# Side-chain recognition between a minibinder and an SCP2 domain-containing protein

The target was an SCP2 domain-containing protein.

Target sequence: MKLRVMLWLLGVMLKRALRRKPRFRERLTEMRGLDWGIATEDLSIARHYRMSPKGIESGTGLPVDLDLELRFEDAASAVRILRKPTQQAFLDGMMAGRVRLVGDSGDLTRLQKLLRDI

Starting binder: SEEELRRRLREEFYRKNLPIFEREEEELRRLGDSEEGRRERRRRKDTIEGNFNFYFSYVLELLEQQ

Here is the predicted structure of the unmutated complex.
């Protein structure tokens, strides 16, 4: 429930940032876009974001061709971390197995820098 | 030292996460050649070591900010 709304709002914020934030657009251009997603491990809640300098689209589910996925143990873990997504919160979550990375770690670093410019 | 920190964090990371990653491997075997199973296998390139390497690089980045 809360997670679905948060992920939908993230899509709105990303589209808005591309339009309104020159630094965001520049950074997205430098990384040549990124297709990524967020889901619970059982995939009951999943959303993906296809980001390019030309536009950002989002949708439900996790397509198989994403560059990066964040898999959260459950919705509660995801809300807890995403509500206040500090670096320490992600470190604690990874150590505990509450969030896992599927994909290239370099892409996550680039994504984090991009999200600072929202 | 950085190498000692890495070794200690790897031990803790594996102790806590290895059962989780092993459970996922069993789930992939259970899904077999199903459409869902094929999708998961195509997307997966990560391992527990890969996740640990990312975790540790992030720890180092956070420490350098301090």
């Amino acid at each position: 429930m809360k997670l679905r709304v948060m992920l939908w709002l993230l899509g709105v914020m990303l589209k808005r940032a591309l339009r309104r934030k020159p630094r965001f657009r520049e950074r997205l251009t430098e990384m040549r876009g990124l297709d990524w997603g967020i889901a619970t491990e059982d995939l009951s809640i999943a959303r993906h974001y296809r980001m390019s300098p030309k536009g950002i689209e989002s949708g439900t589910g996790l397509p198989v061709d994403l560059d990066l996925e964040l898999r959260f143990e459950d919705a509660a873990s995801a809300v807890r971390i995403l509500r206040k997504p500090t670096q320490q919160a992600f470190l604690d979550g990874m150590m505990a197995g509450r969030v896992r990375l599927v994909g290239d770690s370099g892409d996550l670093t680039r994504l984090q820098k991009l999200l600072r410019d929202i | 030292s950085e190498e000692e920190l890495r070794r200690r964090l790897r031990e803790e990371f594996y102790r806590k996460n290895l059962p989780i990653f092993e459970r996922e491997e069993e789930e992939l075997r259970r899904l077999g050649d199903s459409e869902e199973g094929r999708r998961e296998r195509r997307r997966r390139k990560d391992t527990i070591e890969g996740n640990f390497n990312f975790y540790f690089s992030y720890v180092l980045e956070l420490l350098e900010q301090q």

All structures and binding outcomes here were predicted by computation, and none was tested experimentally.

## 1. Phe13Lys/Phe21Gln

In the binder's first helix, Phe13 lay against target Met94 and Met95, and Phe21 against target Arg100. Of the two, this candidate and its parent, the starting design, the parent was by far the better predicted binder. The candidate could not be placed reliably, perhaps because polar side chains had replaced aromatic packing surfaces.

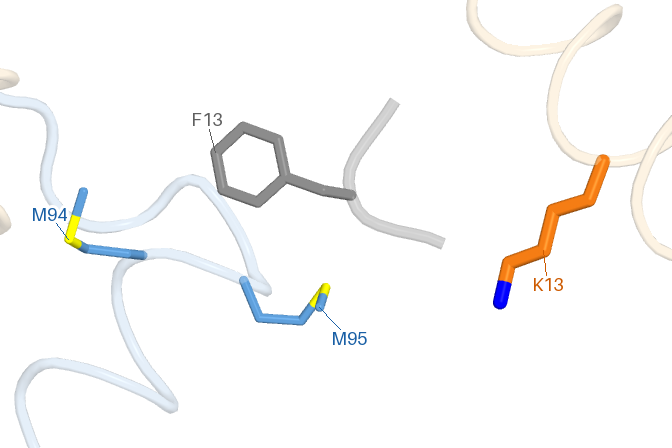
Phe13Lys overlaid on the parent's pose near target Met94 and Met95, with the old side chain gray, the new one orange and target residues blue. These views use one predicted model apiece and draw its polar contacts as dashes; a bond that most other predictions lack is treated as absent in the text.

## 2. Phe13Trp/Val59Trp

These substitutions enlarged binder Phe13, beside the target methionines, and Val59, which met target Leu91 from the third helix. Predicted binding deteriorated sharply versus the parent. No dependable complex emerged, suggesting that at least one site lacked room for an indole.

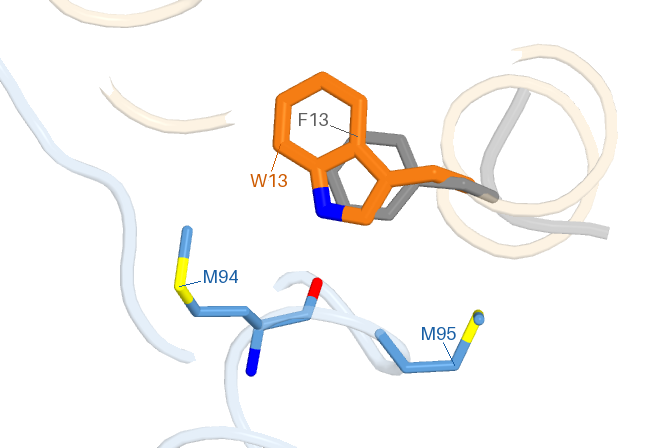
Phe13Trp overlaid on the parent's pose beside target Met94 and Met95.

## 3. Glu40Phe/Asp46Leu

Glu40, in the binder's second helix, formed a salt bridge with target Arg71, while loop residue Asp46 grazed target Val102 and Gly103. The candidate was predicted to associate less readily than the parent. Phe40 found no steady partner, and Leu46 only brushed Gly103. The binder shifted, its Asn17 losing a hydrogen bond to target Met95. That loss and the missing salt bridge probably contributed.

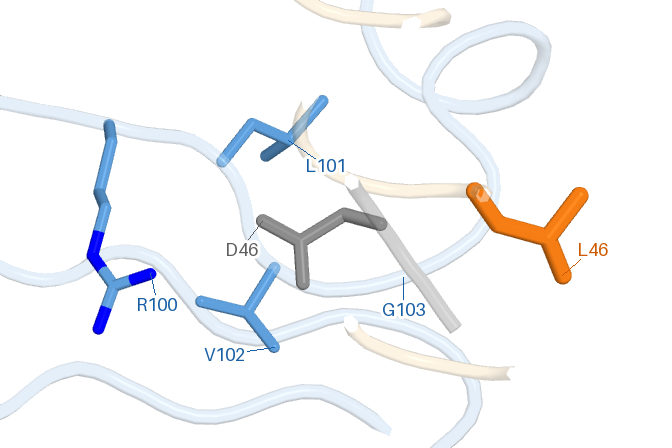
Asp46Leu beside target Arg100, Leu101, Val102 and Gly103.

## 4. Glu24Gln/Val59Ile

Binder Glu24, in the first helix, paired with target Arg100 but also lay near the like-charged target Glu41; binder Val59 touched target Leu91. Between parent and candidate, the prediction strongly favored the parent. The new binding mode was uncertain. Losing the salt bridge may have outweighed any relief from repulsion, although isoleucine's bulk could also have mattered.

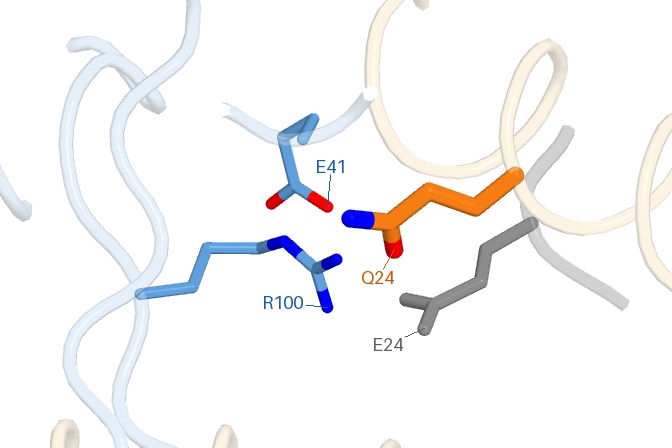
Glu24Gln overlaid on the parent's pose near target Glu41 and Arg100.

## 5. Asn17Val/Asp46Met

From the binder's first helix, Asn17 hydrogen-bonded to the backbone of target Met94 and Met95, whereas Asp46 made only glancing contact. Computed binding fell far below the parent's, and no trustworthy arrangement was found. Valine's side chain cannot form hydrogen bonds, a plausible part of the cost.

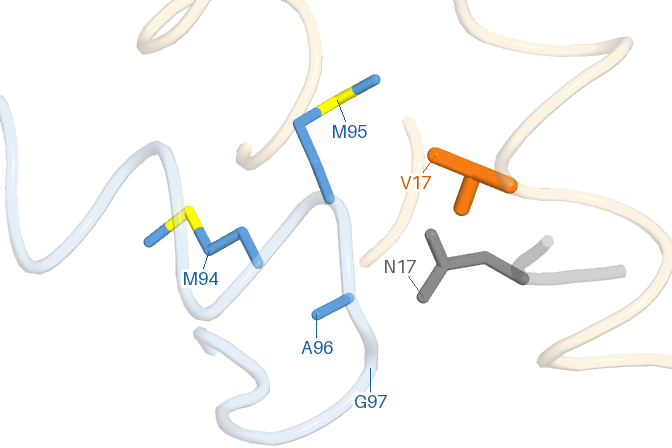
Asn17Val beside target Met94, Met95, Ala96 and Gly97.

## 6. Arg39Val/Tyr55Asp

Binder Arg39, in the second helix, rested on target Val64, and Tyr55, in the third, covered target Leu91, Met94 and Met95. The candidate was expected to associate much less readily than the parent. Its contacts were unresolved, but burying aspartate against a nonpolar patch would probably carry a heavy desolvation penalty.

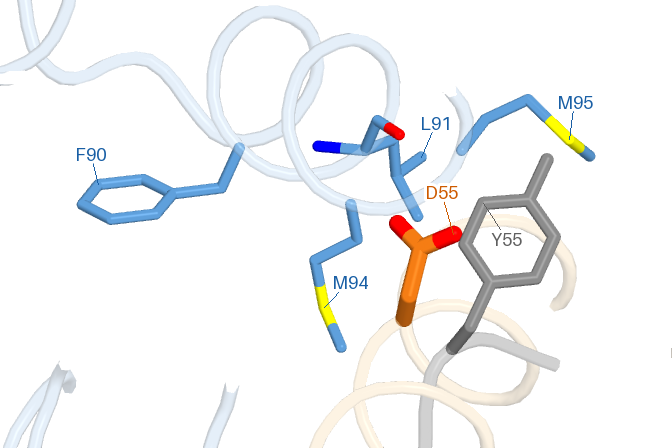
Tyr55Asp overlaid on the parent's pose near target Leu91, Met94 and Met95.

## 7. Glu12Met/Asp46Lys

Binder Glu12 leaned on target Met95 from the first helix, and Asp46 skimmed target Val102 and Gly103. Of the pair, the parent was much the stronger predicted binder. The candidate had no well-defined placement. Lysine may have been repelled by the nearby target Arg100, though its effect was not isolated.

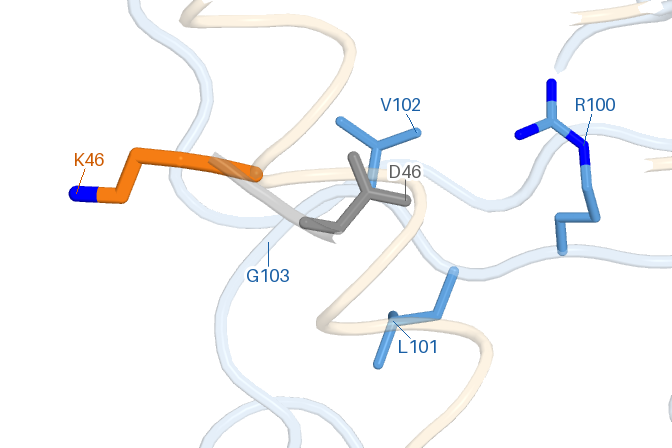
Asp46Lys overlaid on the parent's pose along target Arg100 to Gly103.

## 8. Asn17Met/Gln65His

Both binder residues made hydrogen bonds: Asn17 to the target backbone, and Gln65, late in the third helix, to target Gln87. Modelled binding worsened greatly against the parent, leaving the geometry in doubt. Like valine, methionine could not replace asparagine's amide, which may explain part of the decline.

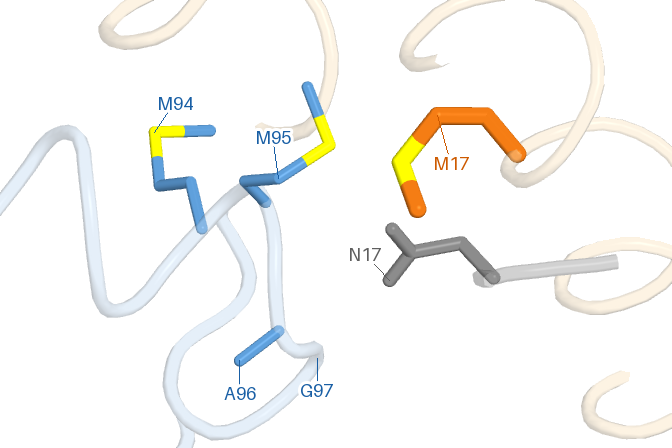
Asn17Met overlaid on the parent's pose along target Met94 to Gly97.

## 9. Lys16Gln/Gln65Arg

Binder Lys16, in the first helix, lay along target Met95, while Gln65 bonded to target Gln87. Association was predicted to be far less favorable than for the parent. Without a credible complex the cause remained unclear; either contact might have suffered.

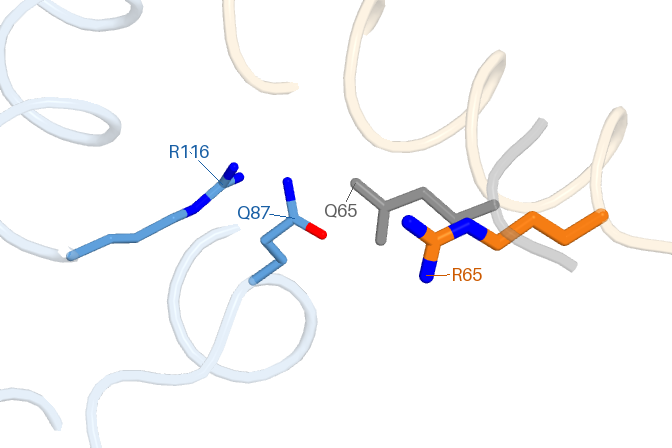
Gln65Arg overlaid on the parent's pose near target Gln87 and Arg116.

## 10. Arg44Pro/Asp46Ser

In the binder's loop, Arg44 held a positive charge close to target Arg100, and Asp46 scarcely reached the target. Of the two designs, the candidate was by far the better predicted binder, and it became the parent.

Pro44 and Ser46 both settled against target Val102, and the serine hydrogen-bonded to target Arg100 and the Leu101 backbone. Binder Arg42 gained contact with target Val64, binder Arg43 with the target Pro63 backbone, and binder Phe54 with target Phe90, although the salt bridge to target Arg71 was lost. Proline probably removed repulsion and stiffened the loop, while a small, neutral hydroxyl could approach the target strand closely. Neither substitution was tested alone.

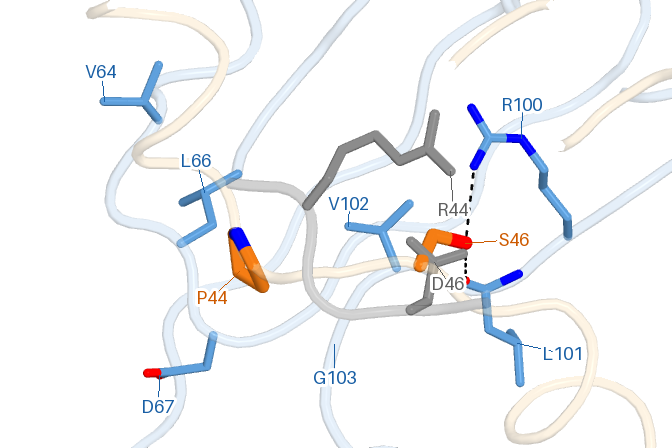
Arg44Pro/Asp46Ser with target Val64, Arg100, Leu101, Val102 and Gly103.

## 11. Phe21Tyr/Leu28Asp

Binder Phe21 rested on target Arg100; Leu28, further along the first helix, had no lasting target contact. Predicted binding dropped steeply from that of the new parent, with no reliable complex to explain why. Aspartate might have destabilized the binder's own fold, or the added hydroxyl might have fitted poorly.

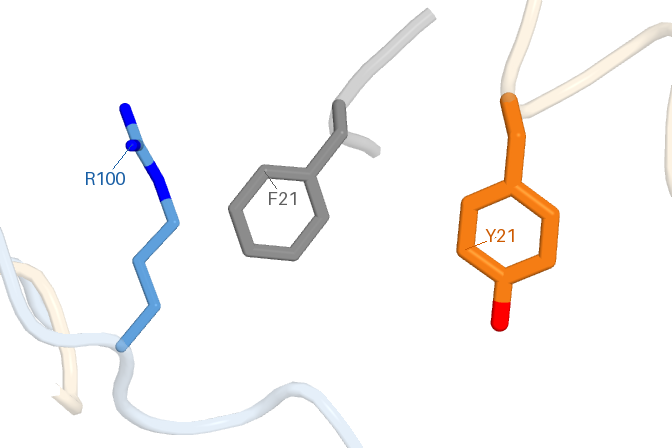
Phe21Tyr overlaid on the parent's pose beside target Arg100.

## 12. Glu12Met/Tyr55Leu

Binder Glu12 and Tyr55 both touched target Met95, the tyrosine also spanning target Leu91 and Met94. The candidate was computed to associate far less readily than the parent, and its orientation was unsettled. Taken with Tyr55Asp, this suggested a need for a broad ring, although Glu12Met had also appeared in an unfavorable pair.

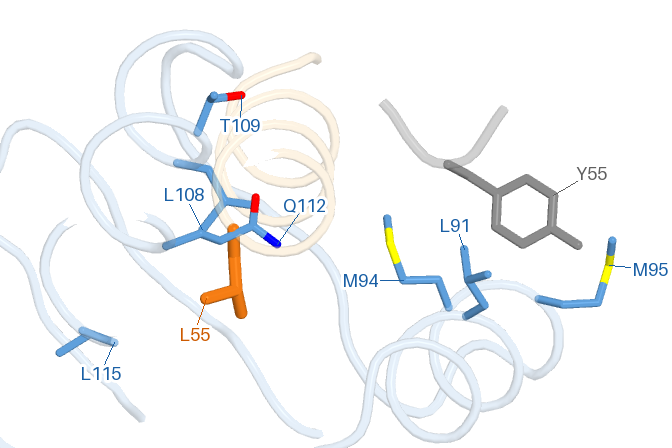
Tyr55Leu overlaid on the parent's pose near target Leu91, Met94 and Met95.

## 13. Leu9Met/Tyr58His

Binder Leu9, in the first helix, just reached target Met95. Binder Tyr58, in the third, contacted target Gln87, Phe90 and Leu91 and hydrogen-bonded to Gln112. The better predicted binder, by a wide margin, was the parent. The candidate found no convincing placement; histidine may have reproduced neither tyrosine's packing nor its reach.

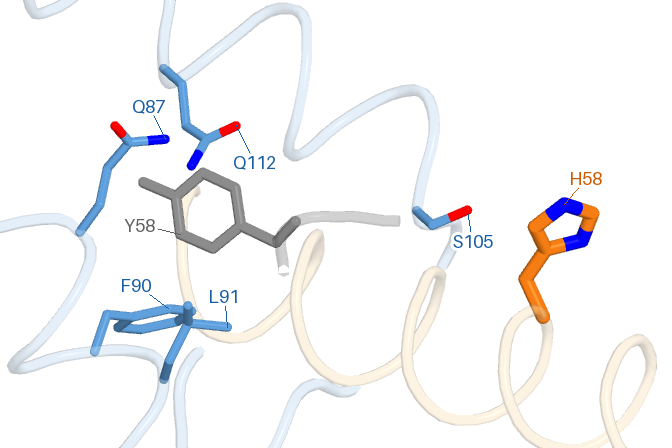
Tyr58His overlaid on the parent's pose among target Gln87, Phe90, Leu91 and Gln112.

## 14. Glu12Tyr/Ser46Ile

Binder Glu12 adjoined target Met95, and Ser46 bonded to target Arg100 and Leu101. Modelled binding deteriorated severely versus the parent. Tyr12 kept the methionine contact, while Ile46 pressed against target Arg71, Arg100 and Val102 without serine's hydrogen bonds. Other contacts rearranged, with binder Phe13 leaving target Met94. Added packing apparently could not replace the polar bonds.

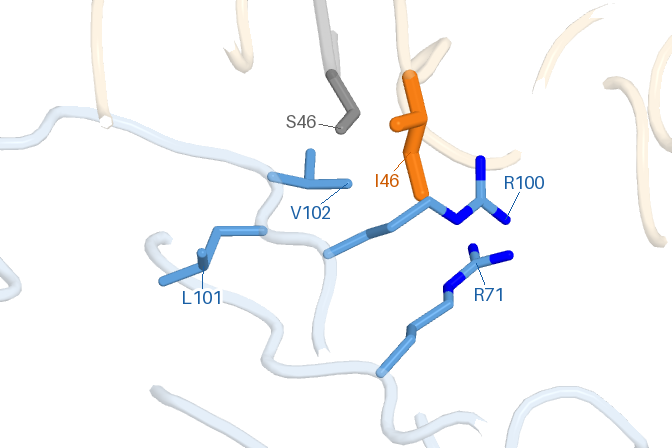
Ser46Ile beside target Arg71, Arg100, Leu101 and Val102.

## 15. Lys16Tyr/Lys45Phe

Binder Lys16 touched target Met95, and loop residue Lys45 shared a backbone-to-backbone hydrogen bond with target Gly103. The candidate was predicted to associate about as readily as the parent, which was retained. Tyr16 reached target Ala96 as well as Met95, and Phe45 preserved the hydrogen bond, presumably because it required no particular side chain.

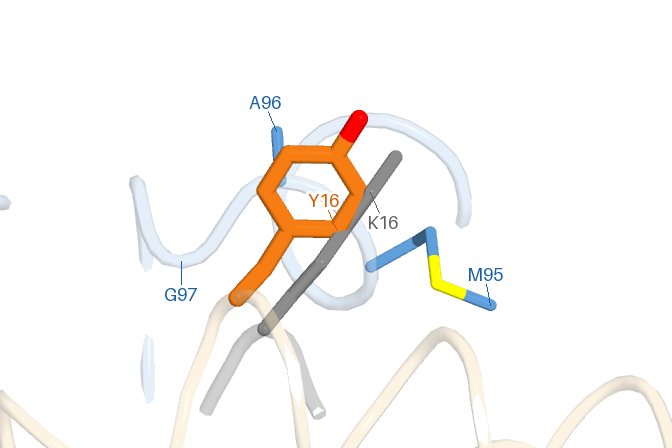
Lys16Tyr beside target Met95, Ala96 and Gly97.

## 16. Leu9Ala/Arg43Leu

Binder Leu9 only brushed target Met95. Arg43, in the binder's loop, bonded to the backbone of target Leu62 and Pro63, lay against Val64 and formed a salt bridge with Glu69, close to the like-charged Arg71. Of the two designs, the parent was predicted to bind far better. No secure binding mode remained, plausibly because leucine could supply none of arginine's polar interactions.

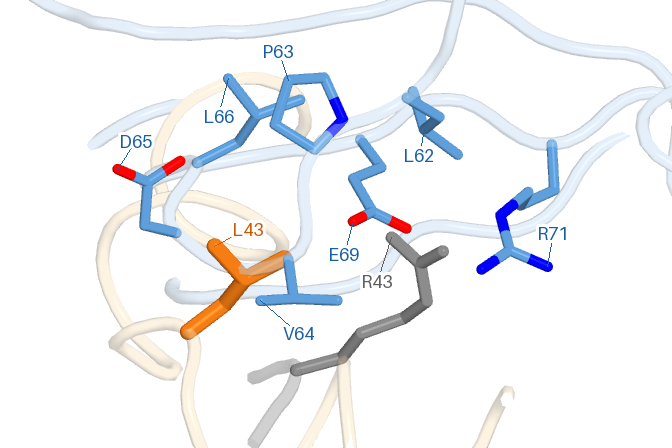
Arg43Leu overlaid on the parent's pose near target Leu62, Pro63, Val64 and Glu69.

## 17. Lys16Val/Tyr58Gln

Binder Lys16 lay on target Met95, while Tyr58 sat among target Gln87, Phe90, Leu91 and Gln112. Predicted binding improved over the parent, and both substitutions were kept. Val16 contacted target Ala96. Gln58 hydrogen-bonded to target Gln87 and still touched Leu91, which binder Val59 no longer did. A flexible amide may have suited this partly polar site better than the rings of tyrosine or histidine, but valine's share could not be separated.

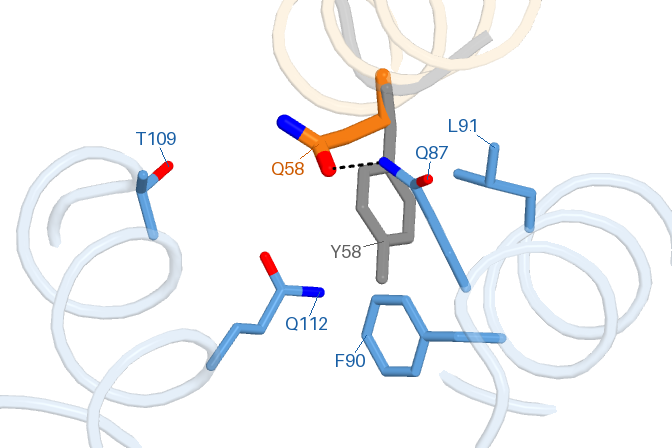
Tyr58Gln among target Gln87, Phe90, Leu91 and Gln112.

## The preferred design and what the target favored

The best design, Lys16Val/Arg44Pro/Asp46Ser/Tyr58Gln, was predicted to bind far better than the starting binder.

Final sequence: SEEELRRRLREEFYRVNLPIFEREEEELRRLGDSEEGRRERRRPKSTIEGNFNFYFSQVLELLEQQ

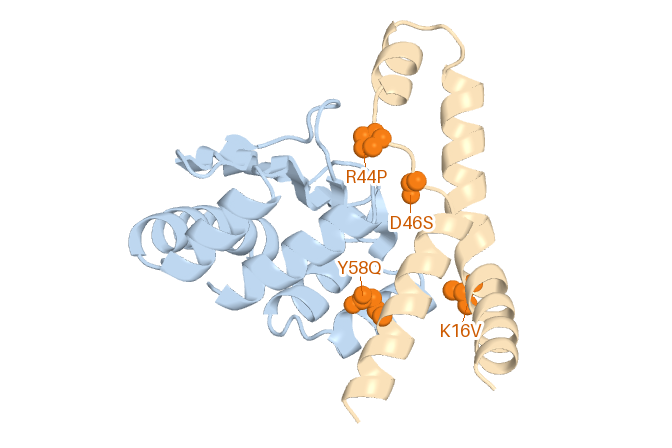
The final complex, with the target pale blue, the binder pale orange and side chains that differ from the start as orange spheres.

Because substitutions came in pairs, the preferences at single positions remained inferences. The predictions favored aromatic binder residues, Phe13, Phe54 and Tyr55, over the target's nonpolar patch of Phe90, Leu91, Met94 and Met95. Around it they favored precise polar partners on the binder: Asn17 and Asn51 for the target backbone, Glu24 for target Arg100, against which binder Phe21 also lay, and Gln58 for target Gln87. In the binder's loop, they favored arginine at 43, proline at 44 and a small hydrogen-bonding serine at 46.

Binder positions 16 and 45 could accept hydrophobic replacements. The predictions disfavored bulky residues at 46, a charged or smaller side chain at 55, lysine or tryptophan at 13, enlargement at 59, and nonpolar replacements for the side chains at 17 and 43 that bonded to the target's backbone.